# Mutating an antibody Fv against a halobacterial winged helix-turn-helix protein

The target is a winged helix-turn-helix domain-containing protein from Halobacteria: MKQRHSASWMEQLDDRILEHLDEEPWSSVSVMASRSCFRASKARIRERCQMLARAGLIAPVHHDMYEITTWGIRYLEGEIDADHQPRPVA

The starting Fv: VH: EVQLVESGGGLVQPGRSLRLSCTASGFTFSDYEMDWVRQAPGKGLEWVAEIGSRTRNLHTEYAESVKGRFTISRDDSKSIVYLQMNSLRTEDTALYYCTRIADAVVENGAGVAMDVWGKGTTVTVSS VL: DIQMTQSPSSVSASVGDRVTITCRASQSVKRLVNWYQQKPGKAPKLLIYKASRLQSGVPSRFSGSGSGTDFTLTISSLQPEDFASYFCQQEPSLRKTFGGGTKVEME

Co-folded model of the target and the binder:
Amino acid sequence: MKQRHSASWMEQLDDRILEHLDEEPWSSVSVMASRSCFRASKARIRERCQMLARAGLIAPVHHDMYEITTWGIRYLEGEIDADHQPRPVA
Amino acid sequence: EVQLVESGGGLVQPGRSLRLSCTASGFTFSDYEMDWVRQAPGKGLEWVAEIGSRTRNLHTEYAESVKGRFTISRDDSKSIVYLQMNSLRTEDTALYYCTRIADAVVENGAGVAMDVWGKGTTVTVSS
Amino acid sequence: DIQMTQSPSSVSASVGDRVTITCRASQSVKRLVNWYQQKPGKAPKLLIYKASRLQSGVPSRFSGSGSGTDFTLTISSLQPEDFASYFCQQEPSLRKTFGGGTKVEME
Repeated sequence: MKQRHSASWMEQLDDRILEHLDEEPWSSVSVMASRSCFRASKARIRERCQMLARAGLIAPVHHDMYEITTWGIRYLEGEIDADHQPRPVA
Repeated sequence: EVQLVESGGGLVQPGRSLRLSCTASGFTFSDYEMDWVRQAPGKGLEWVAEIGSRTRNLHTEYAESVKGRFTISRDDSKSIVYLQMNSLRTEDTALYYCTRIADAVVENGAGVAMDVWGKGTTVTVSS
Repeated sequence: DIQMTQSPSSVSASVGDRVTITCRASQSVKRLVNWYQQKPGKAPKLLIYKASRLQSGVPSRFSGSGSGTDFTLTISSLQPEDFASYFCQQEPSLRKTFGGGTKVEME
């Protein structure tokens, strides 16, 4: 398995969100916040989902629901460098 | 309407060079990854090269069969993608298509499918 | 590279027939398979992306299914304009690969 190449703006929680959305597509911030494995607040998960979406690694479906993109899957598989994605902050 | 128009194909001898151009219109060209795909006469589709948008750091990838011989580039001010083909071989004979890649950041939901194709330009490499 | 093995290589069919085309990946590609149609003398056209989602303007008689390694394109009732070649293509790898194609021709 190839190692992931994370971006400087990424945090450990981002990988957990991407892994979750890889297994359970069309999942919401509320569902993720209810899972003990995340150990993060709803507000924190929402913030990270917004950053991941701006970087093109996940895409919004409805309001607070997201799905992983092909780029997100490529990141998880070690195929791309996340620093080569759009930067999610100004 | 969204269009891709390839040009620059022709008949060339093995070992020579050729430069293909693809002119894009009807969309914000700089936001999209662009690829080249070729099809040998009577054969299937073969991906050749890709070049990412500026926001994806203009990343390039090549099929192993052309790596080191072909160079993809783009000029966002003119909305043109190029394929410089050096050291051409008879097995490079094909119809070359320019393609636009859907982008989740720009269009959401379409993944990275080749959602727009040109009509192609023919390259014939023979002695 | 991920190998895409497409079958059958050709099928003879009549208008109204149900046509099924399969594609197998050498490793899991999740649901990230696209299907393209190519009519004689024309450029390919995207039909289906992410295994089962129809591209805008594609008739509902086309459907796609599958995940992991096995994928299917189905034409529920073949129309005259559907005689063409069909190609699958995998997305997860940066080195994109196509199946060998399936030619659907008039019986």

Binder residues carry H: (heavy) or L: (light), and target residues have no prefix. Numbering is sequential along each chain, not an antibody scheme. All structures and outcomes here are computed, so real binding may differ.

The site centres on a target helix bearing Thr70, Trp71, Ile73 and Arg74, with acidic Asp22, Glu67, Glu77 and Glu79 around it. CDR-H3, CDR-L1 and CDR-L3 meet the helix, while CDR-H2 reaches the loop from His84 to Pro86. Each candidate is built on and compared with the current lead, initially the starting Fv.

## L:p.Leu32Asn

This variant is predicted to engage the target about as strongly as the current lead, which stays. L:Leu32 in CDR-L1 rests against Thr70 and Ile73, whereas asparagine only grazes them. The L:Lys50 salt bridge to Glu67 also goes, at little apparent cost.

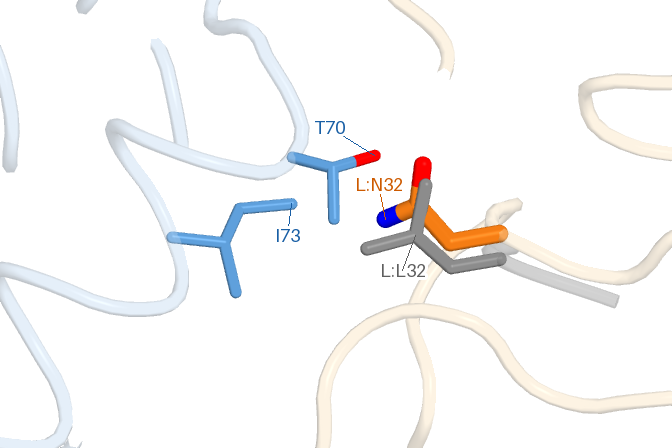
L:p.Leu32Asn beside Thr70 and Ile73, with the old side chain gray, the new one orange and target residues blue. Throughout, dashed lines are the polar contacts of just the one model drawn; the text counts only contacts that most of the models share.

## H:p.Arg56Tyr + L:p.Glu91Thr + L:p.Ser93Glu

The predicted outcome is a large loss of affinity. In the lead, H:Arg56 lies against Trp71 and Pro86 and hydrogen-bonds to Gln85, L:Glu91 bonds to Thr70 and Arg74, and L:Ser93 skims Arg74 and Glu79. The candidate cannot be placed reliably, so its contacts and the mutation responsible are unknown.

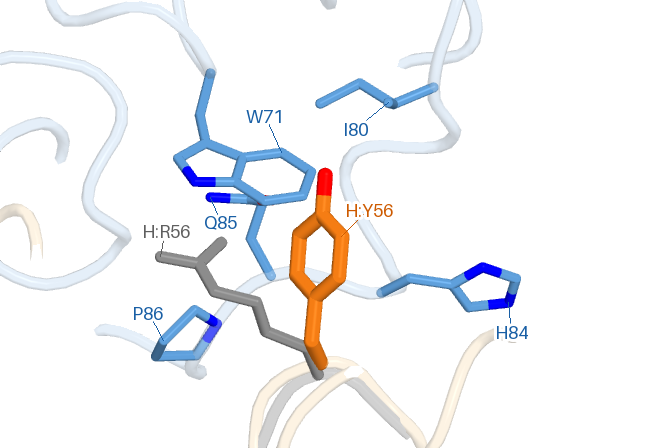
H:p.Arg56Tyr, laid onto the earlier pose, with Trp71, Ile80, His84, Gln85 and Pro86.

## H:p.Thr55Ala + H:p.Ala104Gly + H:p.Ala113Gly

With these mutations, the modelled interface binds worse. Of the original residues, only H:Ala104 makes a firm contact, with Thr69. Two glycines might loosen CDR-H3, but there is no dependable pose to check that against.

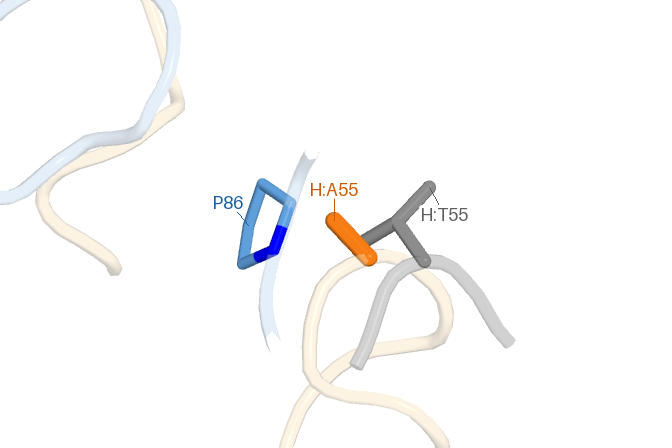
H:p.Thr55Ala beside Pro86.

## L:p.Leu32Val

This variant should bind about as well as the current lead, and is not kept. The shorter valine still meets Thr70 but no longer reaches Ile73, suggesting that this contact is dispensable.

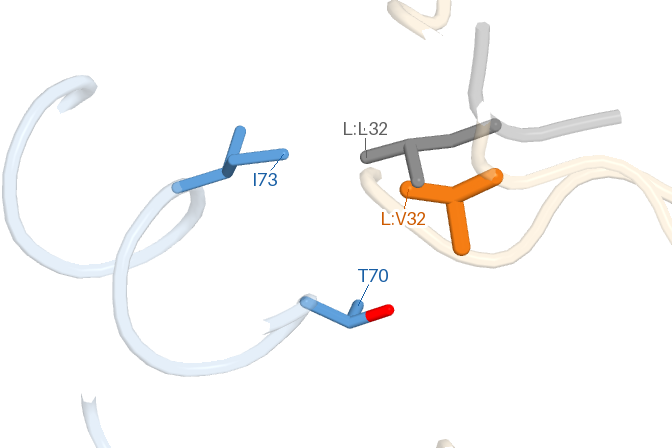
L:p.Leu32Val with Thr70 and Ile73.

## L:p.Ser93Trp

According to the model, this mutation sharply decreases binding. L:Ser93 in CDR-L3 only brushes Arg74 and Glu79. There may be no room for an indole here, though the variant's placement is too uncertain to confirm a clash.

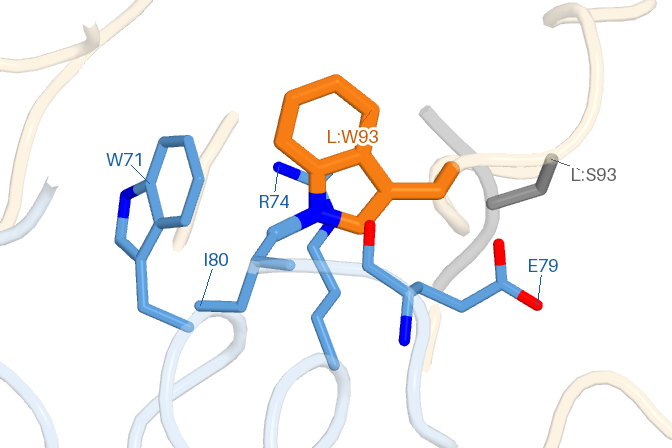
L:p.Ser93Trp with Trp71, Arg74, Glu79 and Ile80.

## H:p.Glu33Leu + H:p.Thr55Ala

Carrying this pair, the Fv is predicted to be a much stronger binder, and it becomes the current lead. H:Glu33 in CDR-H1 hardly reaches Trp71, whereas leucine packs against it. H:Ala55 stays as peripheral as the threonine, and L:Leu94 trades Trp71 for Glu79. Replacing a carboxylate with hydrocarbon beside an indole is a plausible explanation, but neither mutation is tested alone.

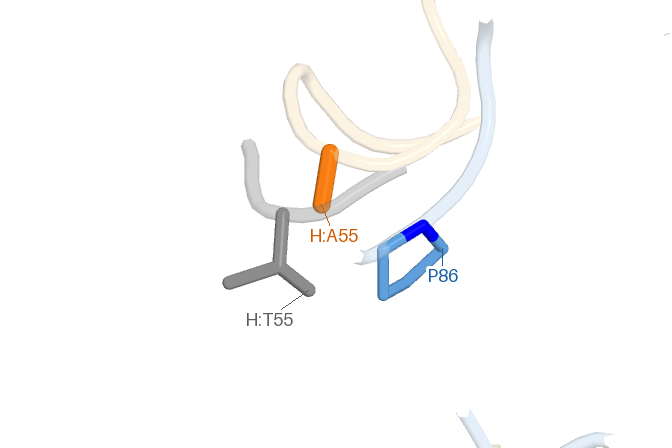
H:p.Thr55Ala next to Pro86.

## H:p.Ala110Lys + H:p.Val112Tyr + L:p.Leu94Ala

This variant is expected to engage the target far less strongly than the current lead. H:Tyr112 keeps valine's contacts with Thr70 and Trp71 and adds a hydrogen bond to the latter. However, H:Lys110 finds no stable partner, and L:Ala94 gives up leucine's packing against Arg74, Glu79 and Ile80. That lost packing may outweigh the new bond.

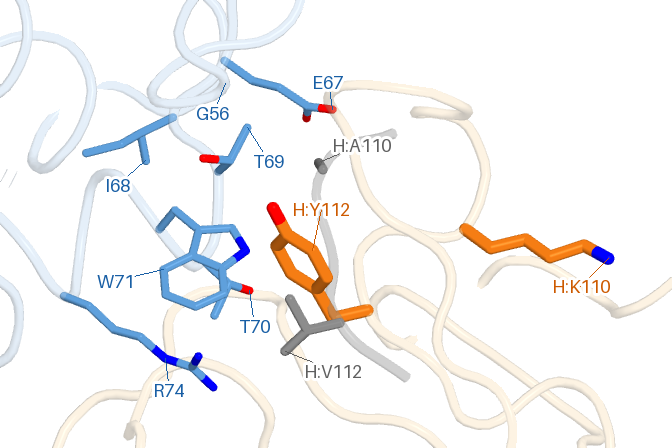
H:p.Val112Tyr + H:p.Ala110Lys with Gly56, Glu67 through Trp71, and Arg74.

## H:p.Val105Asn

The prediction here is essentially no change in affinity, so the lead stands. H:Val105 in CDR-H3 touches Pro86, while asparagine makes no lasting contact. That bit of packing seems to contribute little.

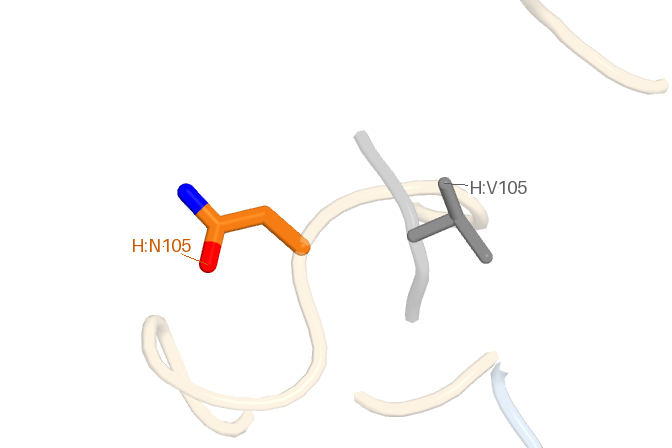
H:p.Val105Asn, with the old binder laid onto the new pose and no target residue near enough to draw.

## H:p.Ala110Glu + L:p.Lys30Arg + L:p.Pro92Tyr

For this candidate, the computed interface binds far worse. L:Arg30 keeps the Asp22 salt bridge and adds one to Glu77, and L:Tyr92 gains packing against Glu77 and Glu79. But H:Glu110 puts a negative charge beside Glu67, H:Val112 leaves Thr70 and Trp71, and H:Asn57 leaves His84. Repulsion and lost heavy-chain packing could overwhelm the light-chain gains.

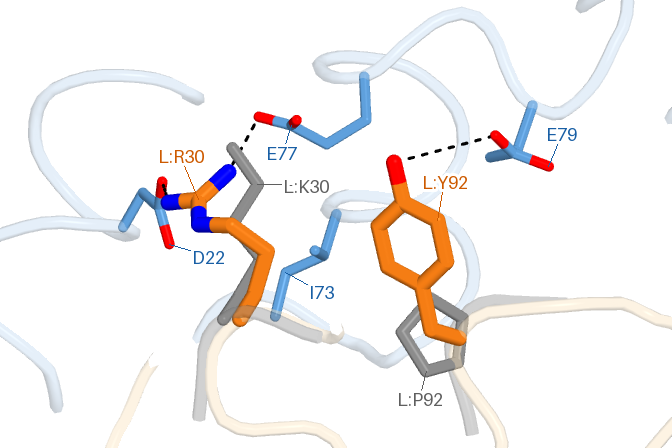
L:p.Lys30Arg + L:p.Pro92Tyr with Asp22, Ile73, Glu77 and Glu79, the old binder laid onto the new pose.

## H:p.Asp103Thr

This variant should bind less tightly than the current lead. H:Asp103 in CDR-H3 sits just within reach of Trp71. Threonine loses that contact, and L:Leu94 comes off Glu79. These small changes do not fully explain the result.

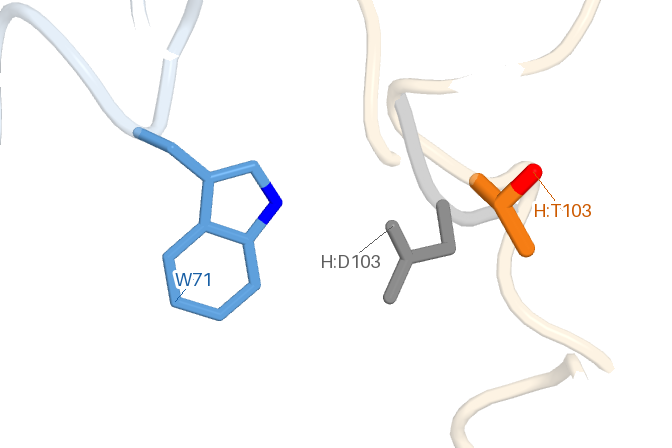
H:p.Asp103Thr beside Trp71.

## L:p.Pro92Leu

In the structural model, this mutation increases binding, and it joins the lead. L:Leu92 preserves the backbone hydrogen bond to Arg74 and adds packing against Glu77 and Glu79. In CDR-L1, L:Lys30 now lies against Glu77, and L:Arg31 gains a salt bridge and a hydrogen bond with Asp22.

A closer light-chain fit probably pays for the contacts lost: H:Asn57 with His84, H:Val112 with Trp71, and L:Leu94 with Glu79. Tyrosine made similar contacts at this position, so its companion mutations or its bulk may explain that earlier result.

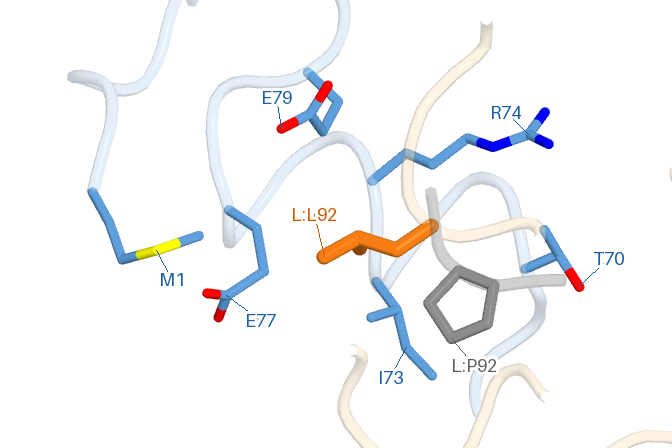
L:p.Pro92Leu with Met1, Thr70, Ile73, Arg74, Glu77 and Glu79.

## L:p.Glu91Arg

With this charge reversal, the Fv is predicted to be a much weaker binder. The backbone bond to Arg74 survives, but glutamate's hydrogen bond and packing with Thr70 disappear. L:Arg91 also brings a positive charge close to Arg74, which likely repels it.

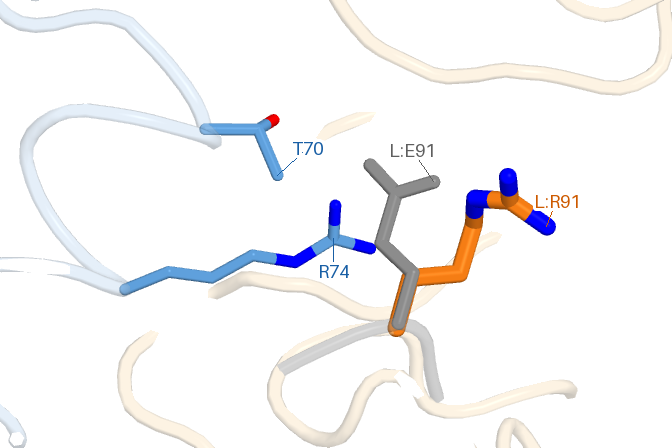
L:p.Glu91Arg with Thr70 and Arg74.

## H:p.Gly109Phe + L:p.Leu32Asp + L:p.Glu91Val

This variant is modelled as engaging the target more strongly, and all three mutations pass into the current lead. L:Val91 keeps the backbone bond to Arg74 but releases Thr70, which now hydrogen-bonds to L:Asp32. In effect, the carboxylate serving Thr70 moves from CDR-L3 to CDR-L1.

H:Phe109, like the glycine, has no consistent target contact. Elsewhere, H:Asp103 gains packing and a hydrogen bond with Trp71, and H:Asn57 regains His84, while L:Lys30 loses Glu77 and L:Arg31 loses its bond to the Asp22 backbone. No single mutation can take the credit.

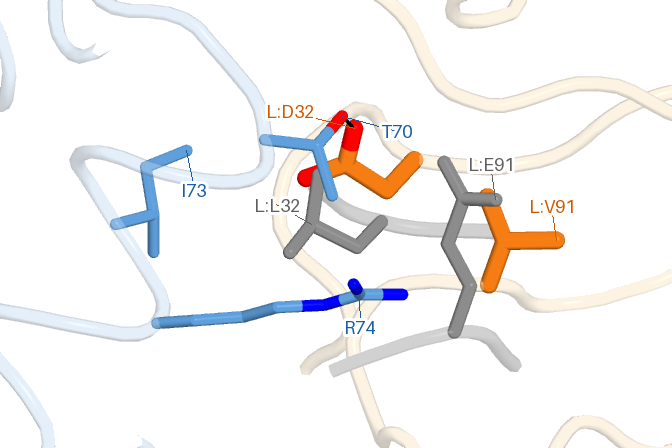
L:p.Leu32Asp + L:p.Glu91Val with Thr70, Ile73 and Arg74.

## L:p.Asp32Phe + L:p.Arg53Asn

The predicted result for this pair is a loss of affinity. L:Phe32 covers Thr70 and Ile73 but cannot make aspartate's hydrogen bond. In CDR-L2, L:Asn53 drops the Glu67 salt bridge, although L:Lys50 picks one up. H:Asp103 also stops packing against Trp71. Either mutation could be responsible.

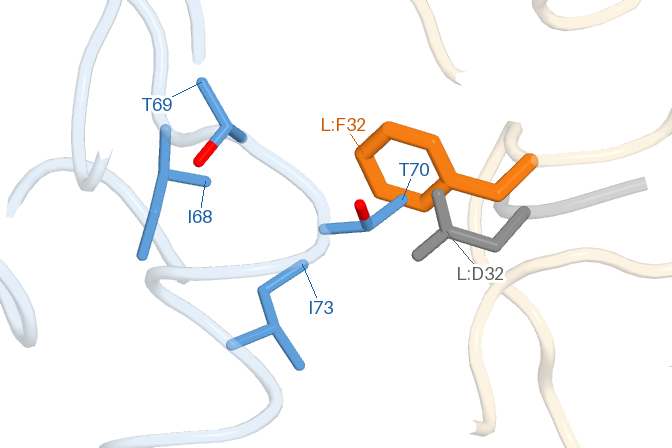
L:p.Asp32Phe with Ile68, Thr69, Thr70 and Ile73.

## H:p.Asn57Gln + H:p.Val105Gln + L:p.Leu92Arg

Here the modelled interface binds far worse. L:Arg92 forms salt bridges with Asp22 and Glu77 but lacks the backbone bond to Arg74. H:Gln57 loses His84, and H:Gln105 remains marginal. The Fv shifts, gaining an H:Glu50 salt bridge to Arg74 while taking H:Asp103 off Trp71 and H:Ala104 off Thr69. The new charge pairs apparently cannot replace the earlier fit.

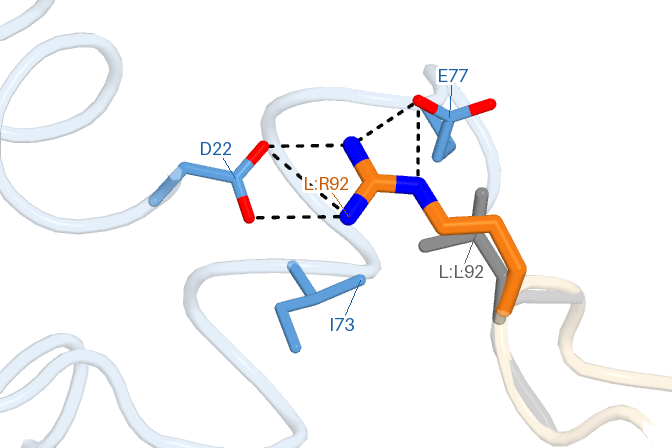
L:p.Leu92Arg with Asp22, Ile73 and Glu77, the old binder laid onto the new pose.

## H:p.Ala55Val

This variant should bind about as tightly as the current lead, which is retained. Valine in CDR-H2 settles against Pro86, which alanine only skims, and H:Val112 regains Trp71. The extra packing brings no clear benefit.

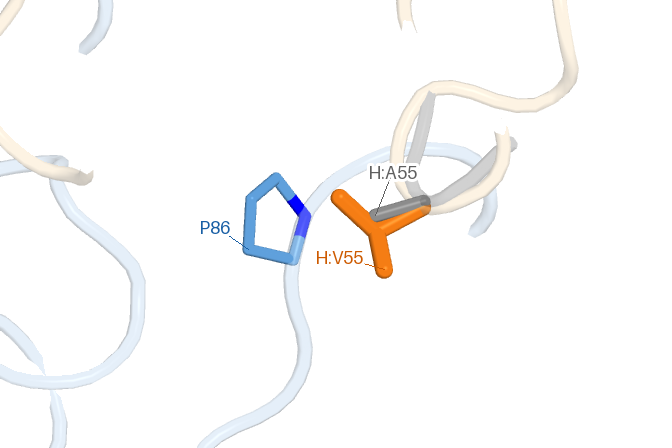
H:p.Ala55Val beside Pro86.

## H:p.Ala55Val + H:p.Val105Met

According to the model, this pair leaves binding about unchanged, and it is not carried forward. Both larger side chains now lean on Pro86, and H:Ala104 picks up Gly56. More hydrophobic contact at this edge again seems to matter little.

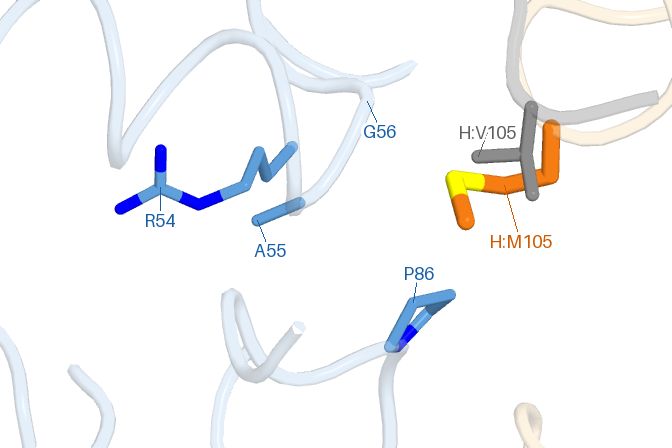
H:p.Val105Met with Arg54, Ala55, Gly56 and Pro86 of the target.

## The final lead and what the target wants

The best design overall is H:p.Glu33Leu + H:p.Thr55Ala + H:p.Gly109Phe + L:p.Leu32Asp + L:p.Glu91Val + L:p.Pro92Leu, predicted to bind far better than the start through a confidently modelled interface.

Its sequence: VH: EVQLVESGGGLVQPGRSLRLSCTASGFTFSDYLMDWVRQAPGKGLEWVAEIGSRARNLHTEYAESVKGRFTISRDDSKSIVYLQMNSLRTEDTALYYCTRIADAVVENFAGVAMDVWGKGTTVTVSS VL: DIQMTQSPSSVSASVGDRVTITCRASQSVKRDVNWYQQKPGKAPKLLIYKASRLQSGVPSRFSGSGSGTDFTLTISSLQPEDFASYFCQQVLSLRKTFGGGTKVEME

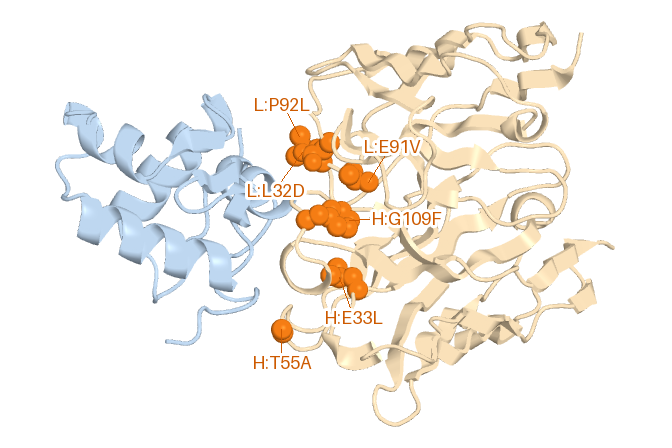
The final complex, with the target pale blue, the binder pale orange and side chains that differ from the start as orange spheres.

The predictions favor aliphatic packing around the target helix, supported by well-placed hydrogen bonds. H:Leu33 and L:Leu94 meet Trp71, H:Val112 meets Thr70, and L:Leu92, the only gain isolated by a single mutation, ends up against Ile73. H:Asp103 and L:Asp32 hydrogen-bond to Trp71 and Thr70 respectively, while the backbones of L:Val91 and L:Leu92 hold Arg74. Small H:Ala104 and H:Ala110 fit against Thr69, the latter also bonding to Thr70 through its backbone. Around this core, L:Lys30 pairs with Asp22, L:Arg53 pairs with Glu67, and H:Arg56 and H:Asn57 hold the His84 to Pro86 loop.

The predictions disfavor arginine at L:91 and tryptophan at L:93. Combined mutations also argue, less firmly, against charging H:110 or trimming L:Leu94, while the substitutions tried alone at H:55 and H:105 make little difference. Added salt bridges are not expected to help if the contacts around Thr70, Trp71 and Arg74 give way.